Designing a minibinder against a phage protein from Gammaproteobacteria

The binder covers a stretch of the target where the exposed face of a β-sheet meets flanking helices and loops. The target is a phage protein from Gammaproteobacteria, possibly a single domain of it, and the binder is a 67-residue chain with two helices joined by a loop.

Target sequence: MKFIELRQKVLEKIKEELPDLKEVSLHPGRFNLDELKRIGTKAPAVYVSLMGTPTVKRIETGENEVYIRLAAFIVTRDERKLPKDEAALAIVESLLVVIPCQRWGLKNTSDAVNVKADNLFNGSIERKGVAMWAITWEQTLRIGEDVWGGGVLPSEVYVSEDPDNENEEDYERMA

Starting binder: EEEEDEDELEEELEQLEMMLEALEEYMKEQEESGDGGEISFEAAAMAFMIIVMMQVLRELLEEAESS

This is the structural model for those sequences.
């Protein structure tokens, strides 16, 4: 399940790079009100959402390339040692360093591009000591089966780095 | 005396619940129309803001009821 793997890798990377966050989790999405009670209770926090798949394109491998938008939603609250706005800006700055060109350690995605940060909401919630930001970006994800991995025997010689290893993957050399 | 105690918090919560339901309907219509770009982000951001506001208000209401 490639979408779930992508979201998990994004969460893992954000947790690694911003260890002071009290919560890094998935945004439950716009479709499930019952999950609302879990969001925003632990600040500072980042919530990751996959916001949709604007386009799908079949590529040469037989896979579908999906162009997706992701968001990281940021919530901070005033704390004794750090005001909400300063905490929010620090998190935003860190994510603007982490996210651009990121592939999350995955082979089936493009670089993260079109990274934008938006300050969400100023009025009533700000007076209650809460700051909210969103960072959005776009990248592609390849899904489905790669026909080269299963359908065609290559005529090329390939060499394993460890030829005695029974856990060896398929061919390692393509040209 | 301020009237922003439990009654005001409950009213604010009810308003936010109505707004979230309306927003969910709007987002559902946008998905069906196939127009998911910039509008989809605005809707998702607003949903997130409403959700966080509701959680903060619930915490304040619980504090008021416990006191």
């Amino acid at each position: 399940m490639k979408f779930i793997e992508l979201r998990q890798k994004v969460l893992e990377k954000i947790k690694e790079e911003l260890p002071d966050l009290k919560e890094v989790s998935l945004h439950p999405g716009r479709f499930n009100l019952d999950e609302l009670k879990r969001i925003g209770t632990k600040a500072p926090a980042v919530y990751v959402s996959l916001m949709g798949t604007p386009t799908v394109k079949r590529i040469e491998t037989g896979e579908n390339e999906v162009y997706i938008r992701l968001a990281a939603f940021i919530v901070t609250r005033d704390e004794r040692k750090l005001p909400k706005d300063e905490a929010a800006l620090a998190i935003v700055e860190s994510l603007l360093v982490v996210i651009p060109c990121q592939r999350w350690g995955l082979k089936n995605t493009s670089d993260a591009v079109n990274v934008k940060a938006d300050n969400l909401f100023n009025g009533s919630i700000e007076r209650k000591g809460v700051a909210m930001w969103a960072i959005t970006w776009e990248q592609t994800l390849r899904i489905g089966e790669d026909v080269w991995g299963g359908g065609v025997l290559p005529s090329e010689v390939y060499v394993s780095e460890d030829p005695d290893n029974e856990n060896e993957e398929d061919y390692e050399r393509m040209a | 005396e301020e009237e922003e105690d439990e009654d005001e918090l409950e009213e604010e919560l009810e308003q936010l619940e109505m707004m979230l339901e309306a927003l969910e309907e709007y987002m559902k219509e946008q998905e069906e129309s196939g127009d998911g770009g910039e509008i989809s982000f605005e809707a998702a951001a607003m949903a997130f803001m409403i959700i966080v506001m509701m959680q903060v208000l619930r915490e304040l209401l619980e504090e008021a009821e416990s006191s």

All structures and outcomes here come from a structural model, so they are plausible predictions that no experiment has checked. Each mutant is compared with the parent, the best design up to that point. Substitutions are always in the binder, and the partners they touch belong to the target.

We begin with Ile39→Val in the loop and Phe41→Tyr, Phe48→Leu and Met49→Ile in the second helix. Ile39 has no steady partner. Phe41 lies on the target's Met51, Asp118, Ala134 and Thr136, Phe48 on a patch including Tyr47, Phe73, Leu120 and Met132, and Met49 on Leu120 and Met132. The predicted effect is positive, and this mutant becomes the parent. Tyr41 hydrogen-bonds to Asp118, Leu48 fits against Tyr47, Phe73, Val75 and Met132, Ile49 keeps Met132, and Val39 grazes Met51. The binder also reaches the target's His27. Smaller side chains may seat the helix better, but no single substitution can be credited.

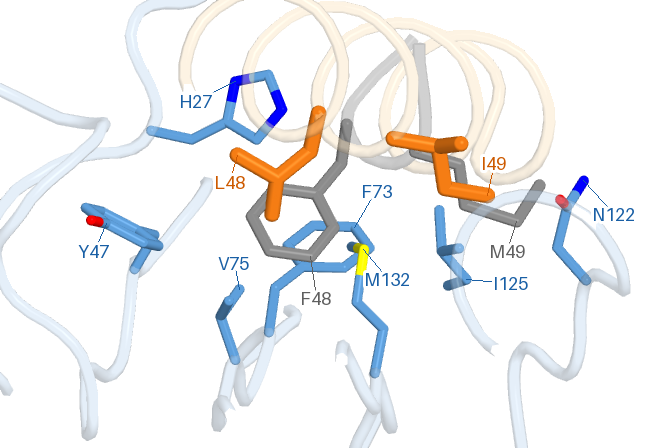
Phe48→Leu and Met49→Ile near the target's Tyr47, Phe73, Val75 and Met132, with old side chains gray, new ones orange and target residues blue. Throughout, dashed lines are the polar contacts of just the one model drawn; the discussion ignores those that don't recur across predictions.

Ala44→Gln changes a second-helix residue that touches the target's His27 and Phe73 and hydrogen-bonds to His27 through its backbone. The predicted effect is neutral, so the parent stays. Gln44 keeps those contacts, reaches Met51 and hydrogen-bonds to Ser49. Burying an amide costs it its bonds to water, which may cancel the gain.

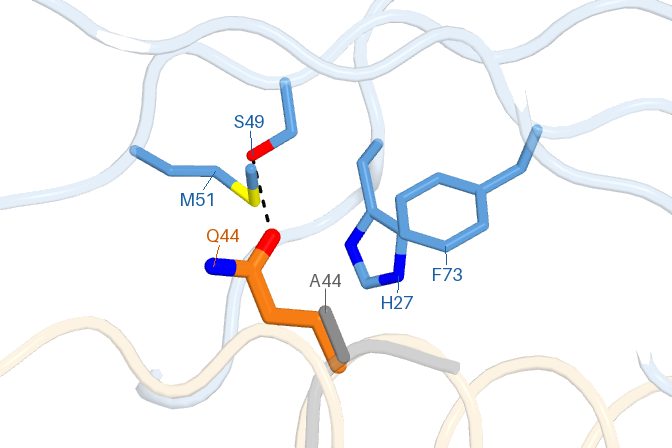
Ala44→Gln with the target's His27, Ser49, Met51 and Phe73.

The next mutant combines Glu12→Tyr, Glu24→Gln and Glu31→Asn in the first helix with Leu48→Tyr. Glu12 and Glu31 form salt bridges with the target's Lys128 and Arg30, Glu24 touches Phe31, and Leu48 occupies the hydrophobic patch around Phe73. The predicted effect is strongly negative, and the parent is kept. The model finds no reliable placement for this binder. Lost charge pairs or a hydroxyl forced among nonpolar side chains could each be responsible.

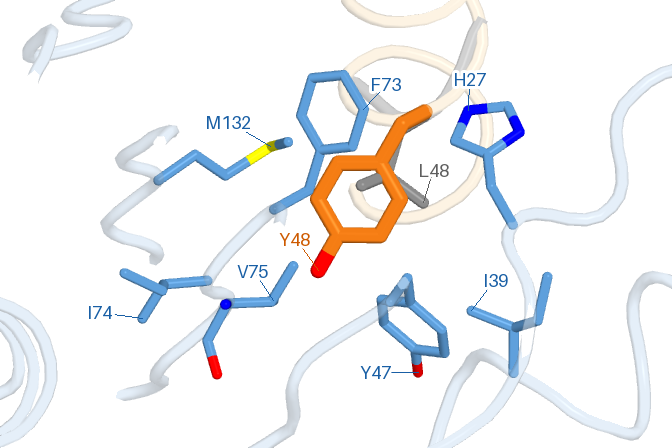
Leu48→Tyr, laid onto the parent's pose, among the target's Tyr47, Phe73, Val75 and Met132.

Tyr41→Thr replaces the ring that covers the target's Met51, Phe73, Ala134 and Thr136 and hydrogen-bonds to Asp118. Here the predicted effect is large and negative, leaving the parent in place. No dependable complex emerges. Threonine is probably too short to cover this broad patch of sheet, and it is also a poor helix former.

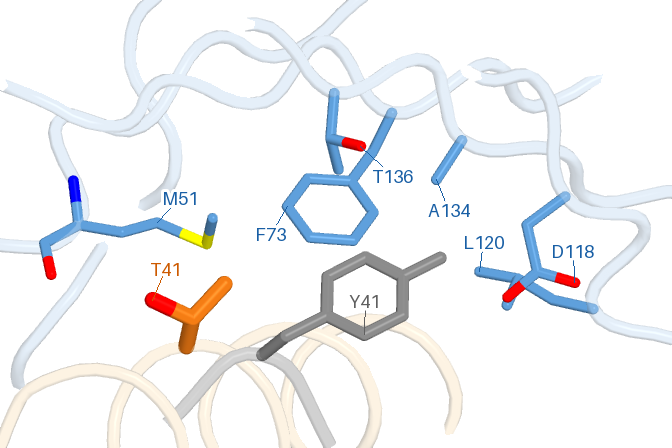
Tyr41→Thr, laid onto the parent's pose, with the target's Met51, Phe73, Asp118 and Ala134.

Now Tyr41→Ser comes with Glu12→Gln, Ala45→Leu and Ile49→Leu. Besides the ring on the sheet, these alter the salt bridge to the target's Lys128 and the second helix's contacts with Leu120 and Met132, respectively. The predicted effect is sharply negative, and nothing carries forward. The binder's position becomes uncertain. Losing the ring could be enough, given the threonine result, though the other substitutions may contribute.

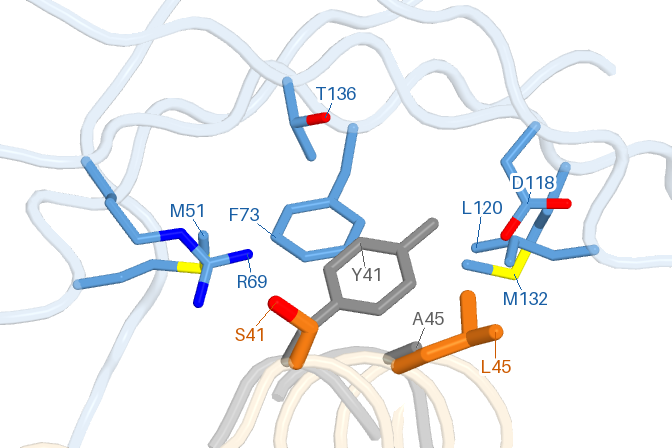
Tyr41→Ser and Ala45→Leu, laid onto the parent's pose, near the target's Met51, Phe73 and Leu120.

Farther along the second helix, Gln55→Leu changes a residue lying against the target's loop at Gly40 and Thr41. This has a strongly negative predicted effect and is set aside. The model cannot settle on a binding mode. Loops often expose polar backbone groups, which an amide can pair with and leucine cannot.

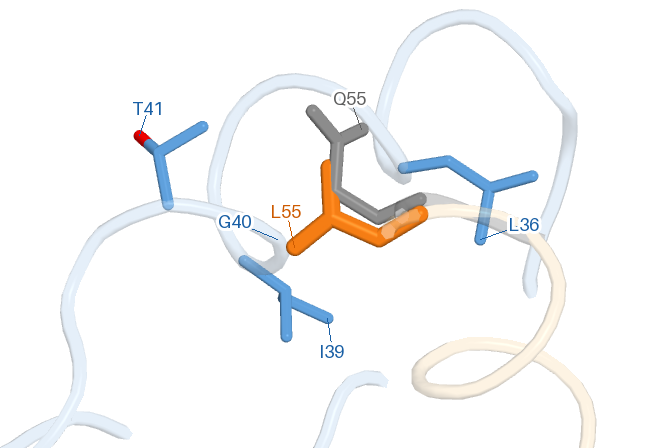
Gln55→Leu, laid onto the parent's pose, beside the target's Leu36, Gly40 and Thr41.

Ala45→Arg puts a long, charged side chain where a methyl group rests on the target's Leu120. The predicted effect is negative, so alanine remains. Arg45 still touches Leu120 and also reaches Phe73, but forms no salt bridge with nearby Asp118. Its bulk and unpaired charge probably suit this close, nonpolar contact poorly.

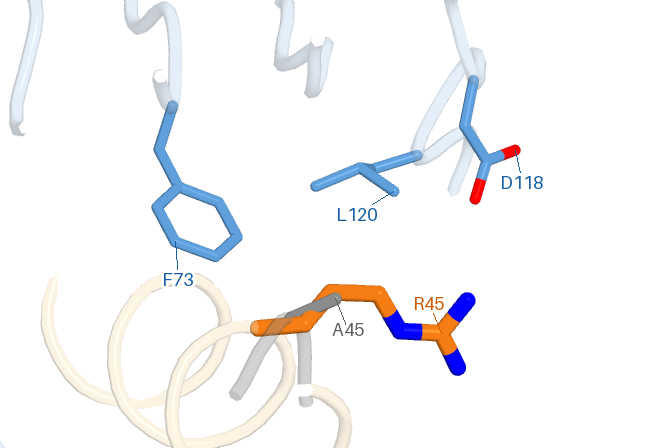
Ala45→Arg with the target's Phe73, Asp118 and Leu120.

Consider Glu2→Phe, Glu31→Arg, Ala44→Val and Val56→Ala together. Glu2 only brushes the target's Arg127, Glu31 pairs with Arg30, Ala44 sits against His27 and Phe73, and Val56 touches Lys128. The predicted effect is heavily negative, and the parent stands. With no trustworthy pose, the cause is open. Arg31 could repel the target's Arg30, and valine, branched close to the backbone, could crowd a site that accepts alanine and glutamine.

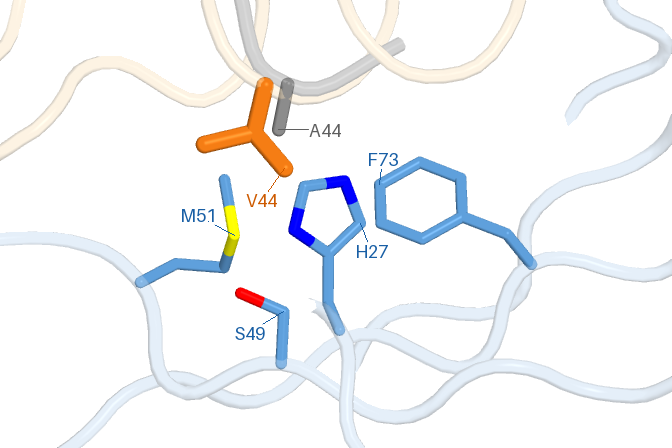
Ala44→Val with the target's His27, Ser49, Met51 and Phe73.

Gln55→Met returns to the residue beside the target's Gly40 and Thr41, with a flexible side chain of similar length. The predicted effect is strongly negative, and glutamine stays. Met55 touches only Thr41, while the binder's Ala44 loses its packing on His27 and Leu48 loses Val75. Since both leucine and methionine fare badly, the site seems to need the polar amide.

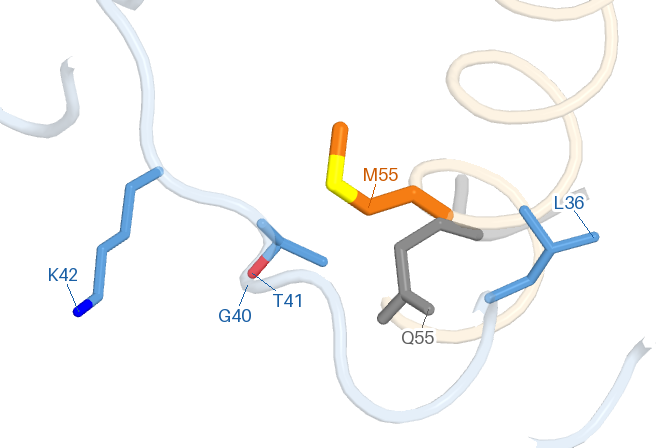
Gln55→Met with the target's Leu36, Gly40, Thr41 and Lys42.

Another mutant carries Val39→Pro, Ala45→Phe and Met54→Leu. Val39 skims the target's Met51, Ala45 rests on Leu120, and Met54 has no consistent partner. Their joint predicted effect is very negative, so none is retained. The model offers no convincing complex. A ring at position 45 may be too bulky, in line with the arginine result, but proline could also distort the binder's loop.

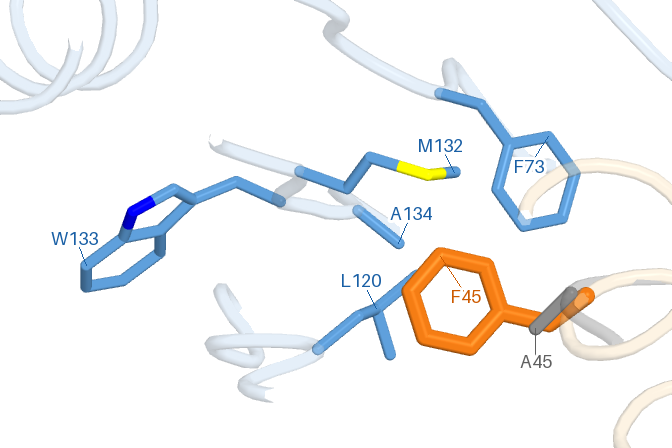
Ala45→Phe, laid onto the parent's pose, near the target's Phe73, Leu120 and Met132.

Glu2→Gln and Glu31→Asp are next paired with Ile51→Ser. The glutamates lie at the target's Arg127 and Arg30, the former only loosely, while the binder's Ile51 nestles against Phe31, Leu36 and Ile39. The predicted effect is strongly negative, and the parent is unchanged. No clear pose is found. The first two substitutions are chemically mild, so suspicion falls on serine leaving a hydrophobic cluster unfilled, although this is not tested alone.

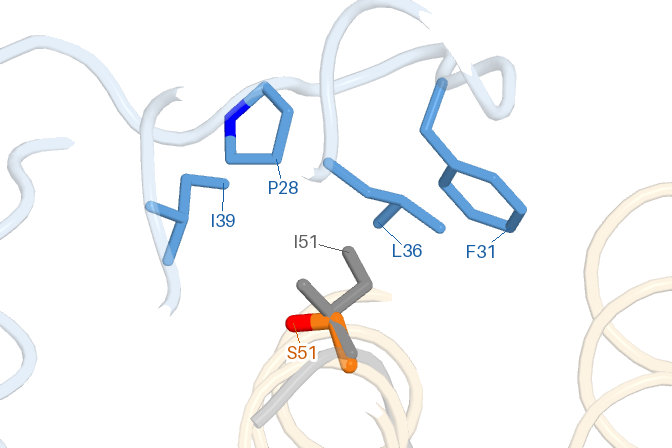
Ile51→Ser, laid onto the parent's pose, among the target's Pro28, Phe31, Leu36 and Ile39.

Glu59→Ala, near the end of the second helix, removes the carboxylate that pairs with the target's Arg77. A large negative effect is predicted, and Glu59 is kept. The model no longer places the binder with confidence. Alanine favors helices, so the lost salt bridge is a likelier cause than damage to the fold.

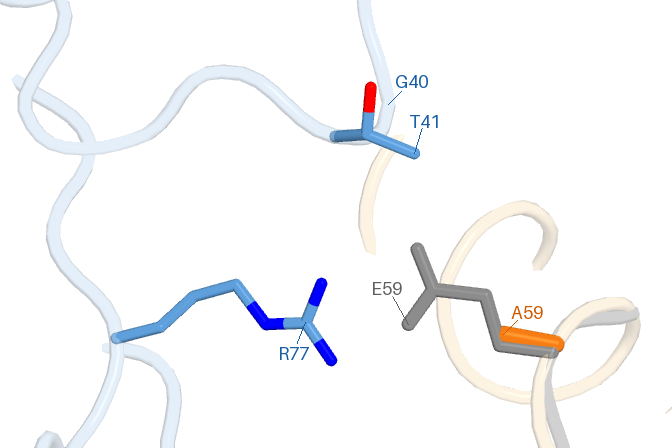
Glu59→Ala, laid onto the parent's pose, with the target's Gly40, Thr41 and Arg77.

Leu20→Gln, Glu31→Ile, Ile49→Val and Met53→Gly span both helices. The old residues meet the target's Phe31, Arg30, Met132, and Ser124 with Ile125, respectively. The predicted effect is negative, and we keep the parent. The binder shifts: Val49 holds on to Met132, but Gln20 only grazes Leu33 and Lys37, Ile31 grazes Arg30, and Gly53 hardly reaches Ile125. Thinner packing, the lost salt bridge and a flexible glycine within a helix may all contribute.

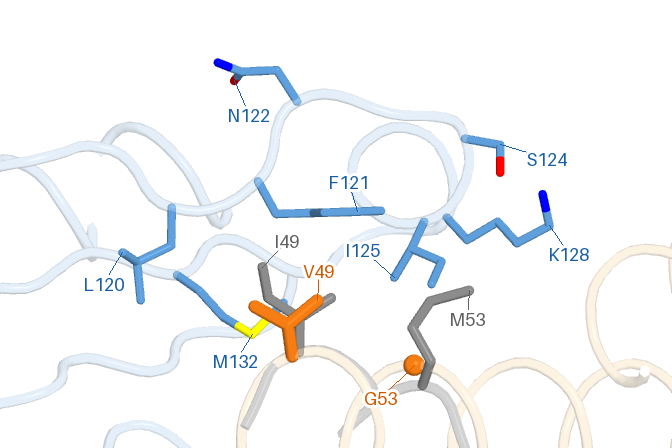
Ile49→Val and Met53→Gly near the target's Ser124, Ile125 and Met132.

Met53→Gln changes just the residue lying on the target's Ser124 and Ile125. Its predicted effect is negative, so methionine remains. Gln53 still touches Ile125 and gains a hydrogen bond to Ser124. That bond apparently does not repay the loss of a nonpolar cover for Ile125, which glycine also fails to supply.

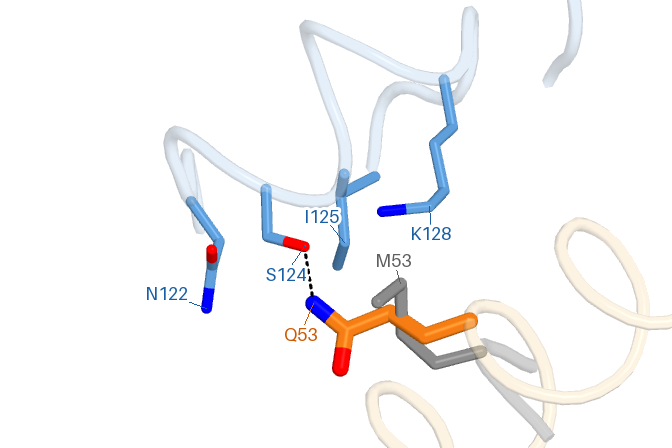
Met53→Gln with the target's Asn122, Ser124, Ile125 and Lys128.

Now take Glu38→Phe in the loop, with Tyr41→Phe and Ala44→Gln. Glu38 touches the target's Met51 and pairs with Arg69, Tyr41 covers the sheet and bonds to Asp118, and Ala44 meets His27 and Phe73. The predicted effect is positive, making this the new parent. Phe38 spreads over Phe3, Leu50, Met51 and Pro54, and its backbone hydrogen-bonds to that of Gly52. Phe41 keeps the sheet contacts and adds Leu120, while Gln44 bonds to Ser49 and the backbone of Leu50. Gln44 was neutral alone, so the new hydrophobic surface under Phe38 is a plausible contributor, though it is not isolated. The hydroxyl at position 41 appears dispensable in this setting.

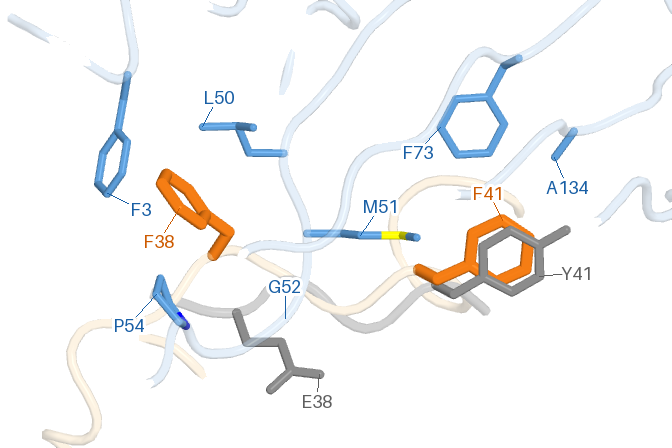
Tyr41→Phe and Glu38→Phe with the target's Phe3, Leu50, Met51, Gly52, Pro54 and Phe73.

In the first helix, Glu24→Met replaces an acid that in this parent lies against the target's Leu33. The predicted effect is positive, and Met24 is carried forward. It rests on the target's Phe31, and the binder's Ile49 and Ile51 pick up Asn122 and Ile39, though Gln55 loses a hydrogen bond to the Thr41 backbone. A flexible, nonpolar side chain probably suits these hydrophobic neighbors better than a carboxylate.

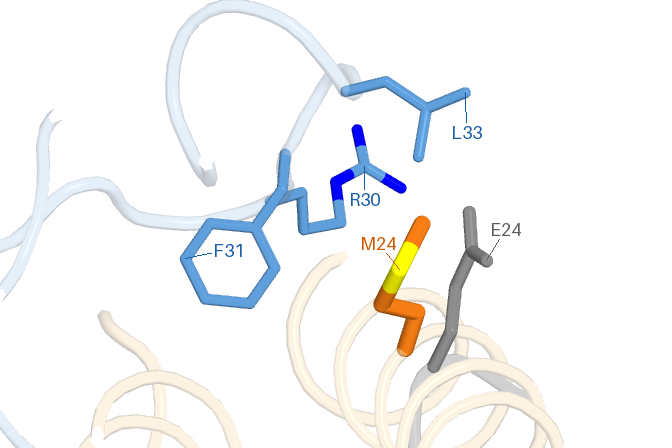
Glu24→Met with the target's Arg30, Phe31 and Leu33.

One turn away, Leu20→Tyr changes a residue that now makes only glancing contact with the target's Leu36. This mutant has a positive predicted effect and takes over as parent. Tyr20 lies on Leu33 and Leu36 and hydrogen-bonds to the backbone of Gly29 and Phe31. Tyrosine seems to supply both a ring for the leucines and a polar tip for the backbone. The gain comes even though the binder's Glu31 loses its salt bridge to Arg30.

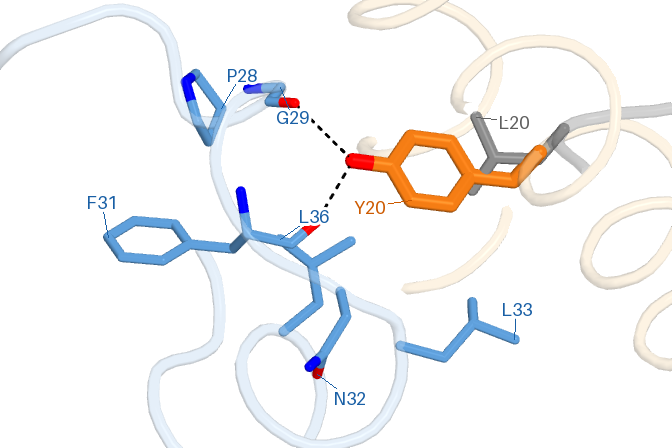
Leu20→Tyr with the target's Gly29, Phe31, Leu33 and Leu36.

Phe38→Leu, Leu48→Phe and Ile51→Pro alter the residues that sit, respectively, on the target's patch from Phe3 to Pro54, the patch around Phe73, and Pro28 with Leu36. The predicted effect is strongly negative, so the parent is retained. Leu38 touches only Gly52 and Pro54 and lacks the backbone hydrogen bond. Phe48 and Pro51 both find hydrophobic partners, but the binder's Tyr20 loses its hold on Gly29 and Leu33. Proline probably strains the helix and leucine covers less surface, though the three effects cannot be separated.

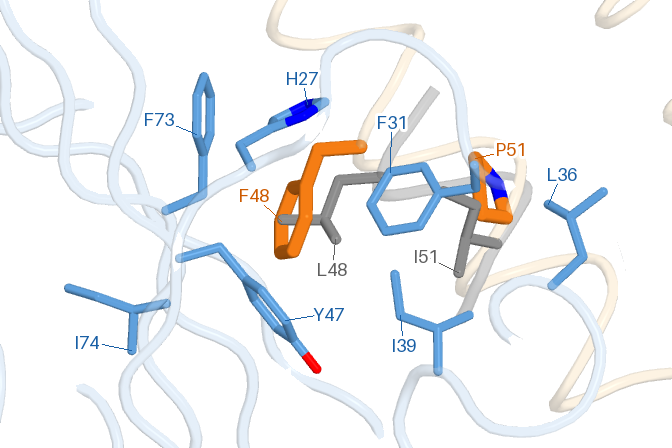
Leu48→Phe and Ile51→Pro near the target's Phe31, Leu36, Ile39, Tyr47 and Phe73.

The best design overall is the parent produced by Leu20→Tyr. It also carries Glu24→Met, Glu38→Phe, Ile39→Val, Ala44→Gln, Phe48→Leu and Met49→Ile, with position 41 back at phenylalanine. It is predicted to be far better than the start, and its interface is modelled with confidence.

Final binder: EEEEDEDELEEELEQLEMMYEALMEYMKEQEESGDGGFVSFEAQAMALIIIVMMQVLRELLEEAESS

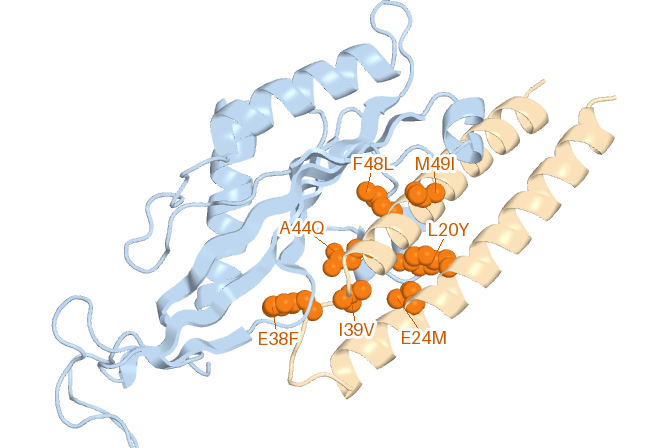
The final complex, with the target pale blue, the binder pale orange and the side chains that differ from the start as orange spheres.

For this target, the predictions favor a hydrophobic second helix laid across the sheet. Binder position 41 needs an aromatic ring over the target's Met51 and Phe73, and position 45 does best small. Leu48, Ile49, Ile51 and Met53 supply nonpolar packing, while position 44 accepts alanine or glutamine. Toward the helix's end, the model favors the amide of Gln55 beside the target's Gly40 and Thr41, and the charge of Glu59 opposite Arg77. The interface is extended by the binder's Phe38 near the target's Phe3 and Pro54, and by Tyr20 and Met24 around the target's Phe31 and Leu33.

The predictions argue against small polar residues at binder position 41, arginine at 45, glutamine at 53, nonpolar residues at 55 and loss of the acid at 59. Other bulky residues at 45, tyrosine at 48 and serine or proline at 51 are also suspect, though each appears only alongside other substitutions.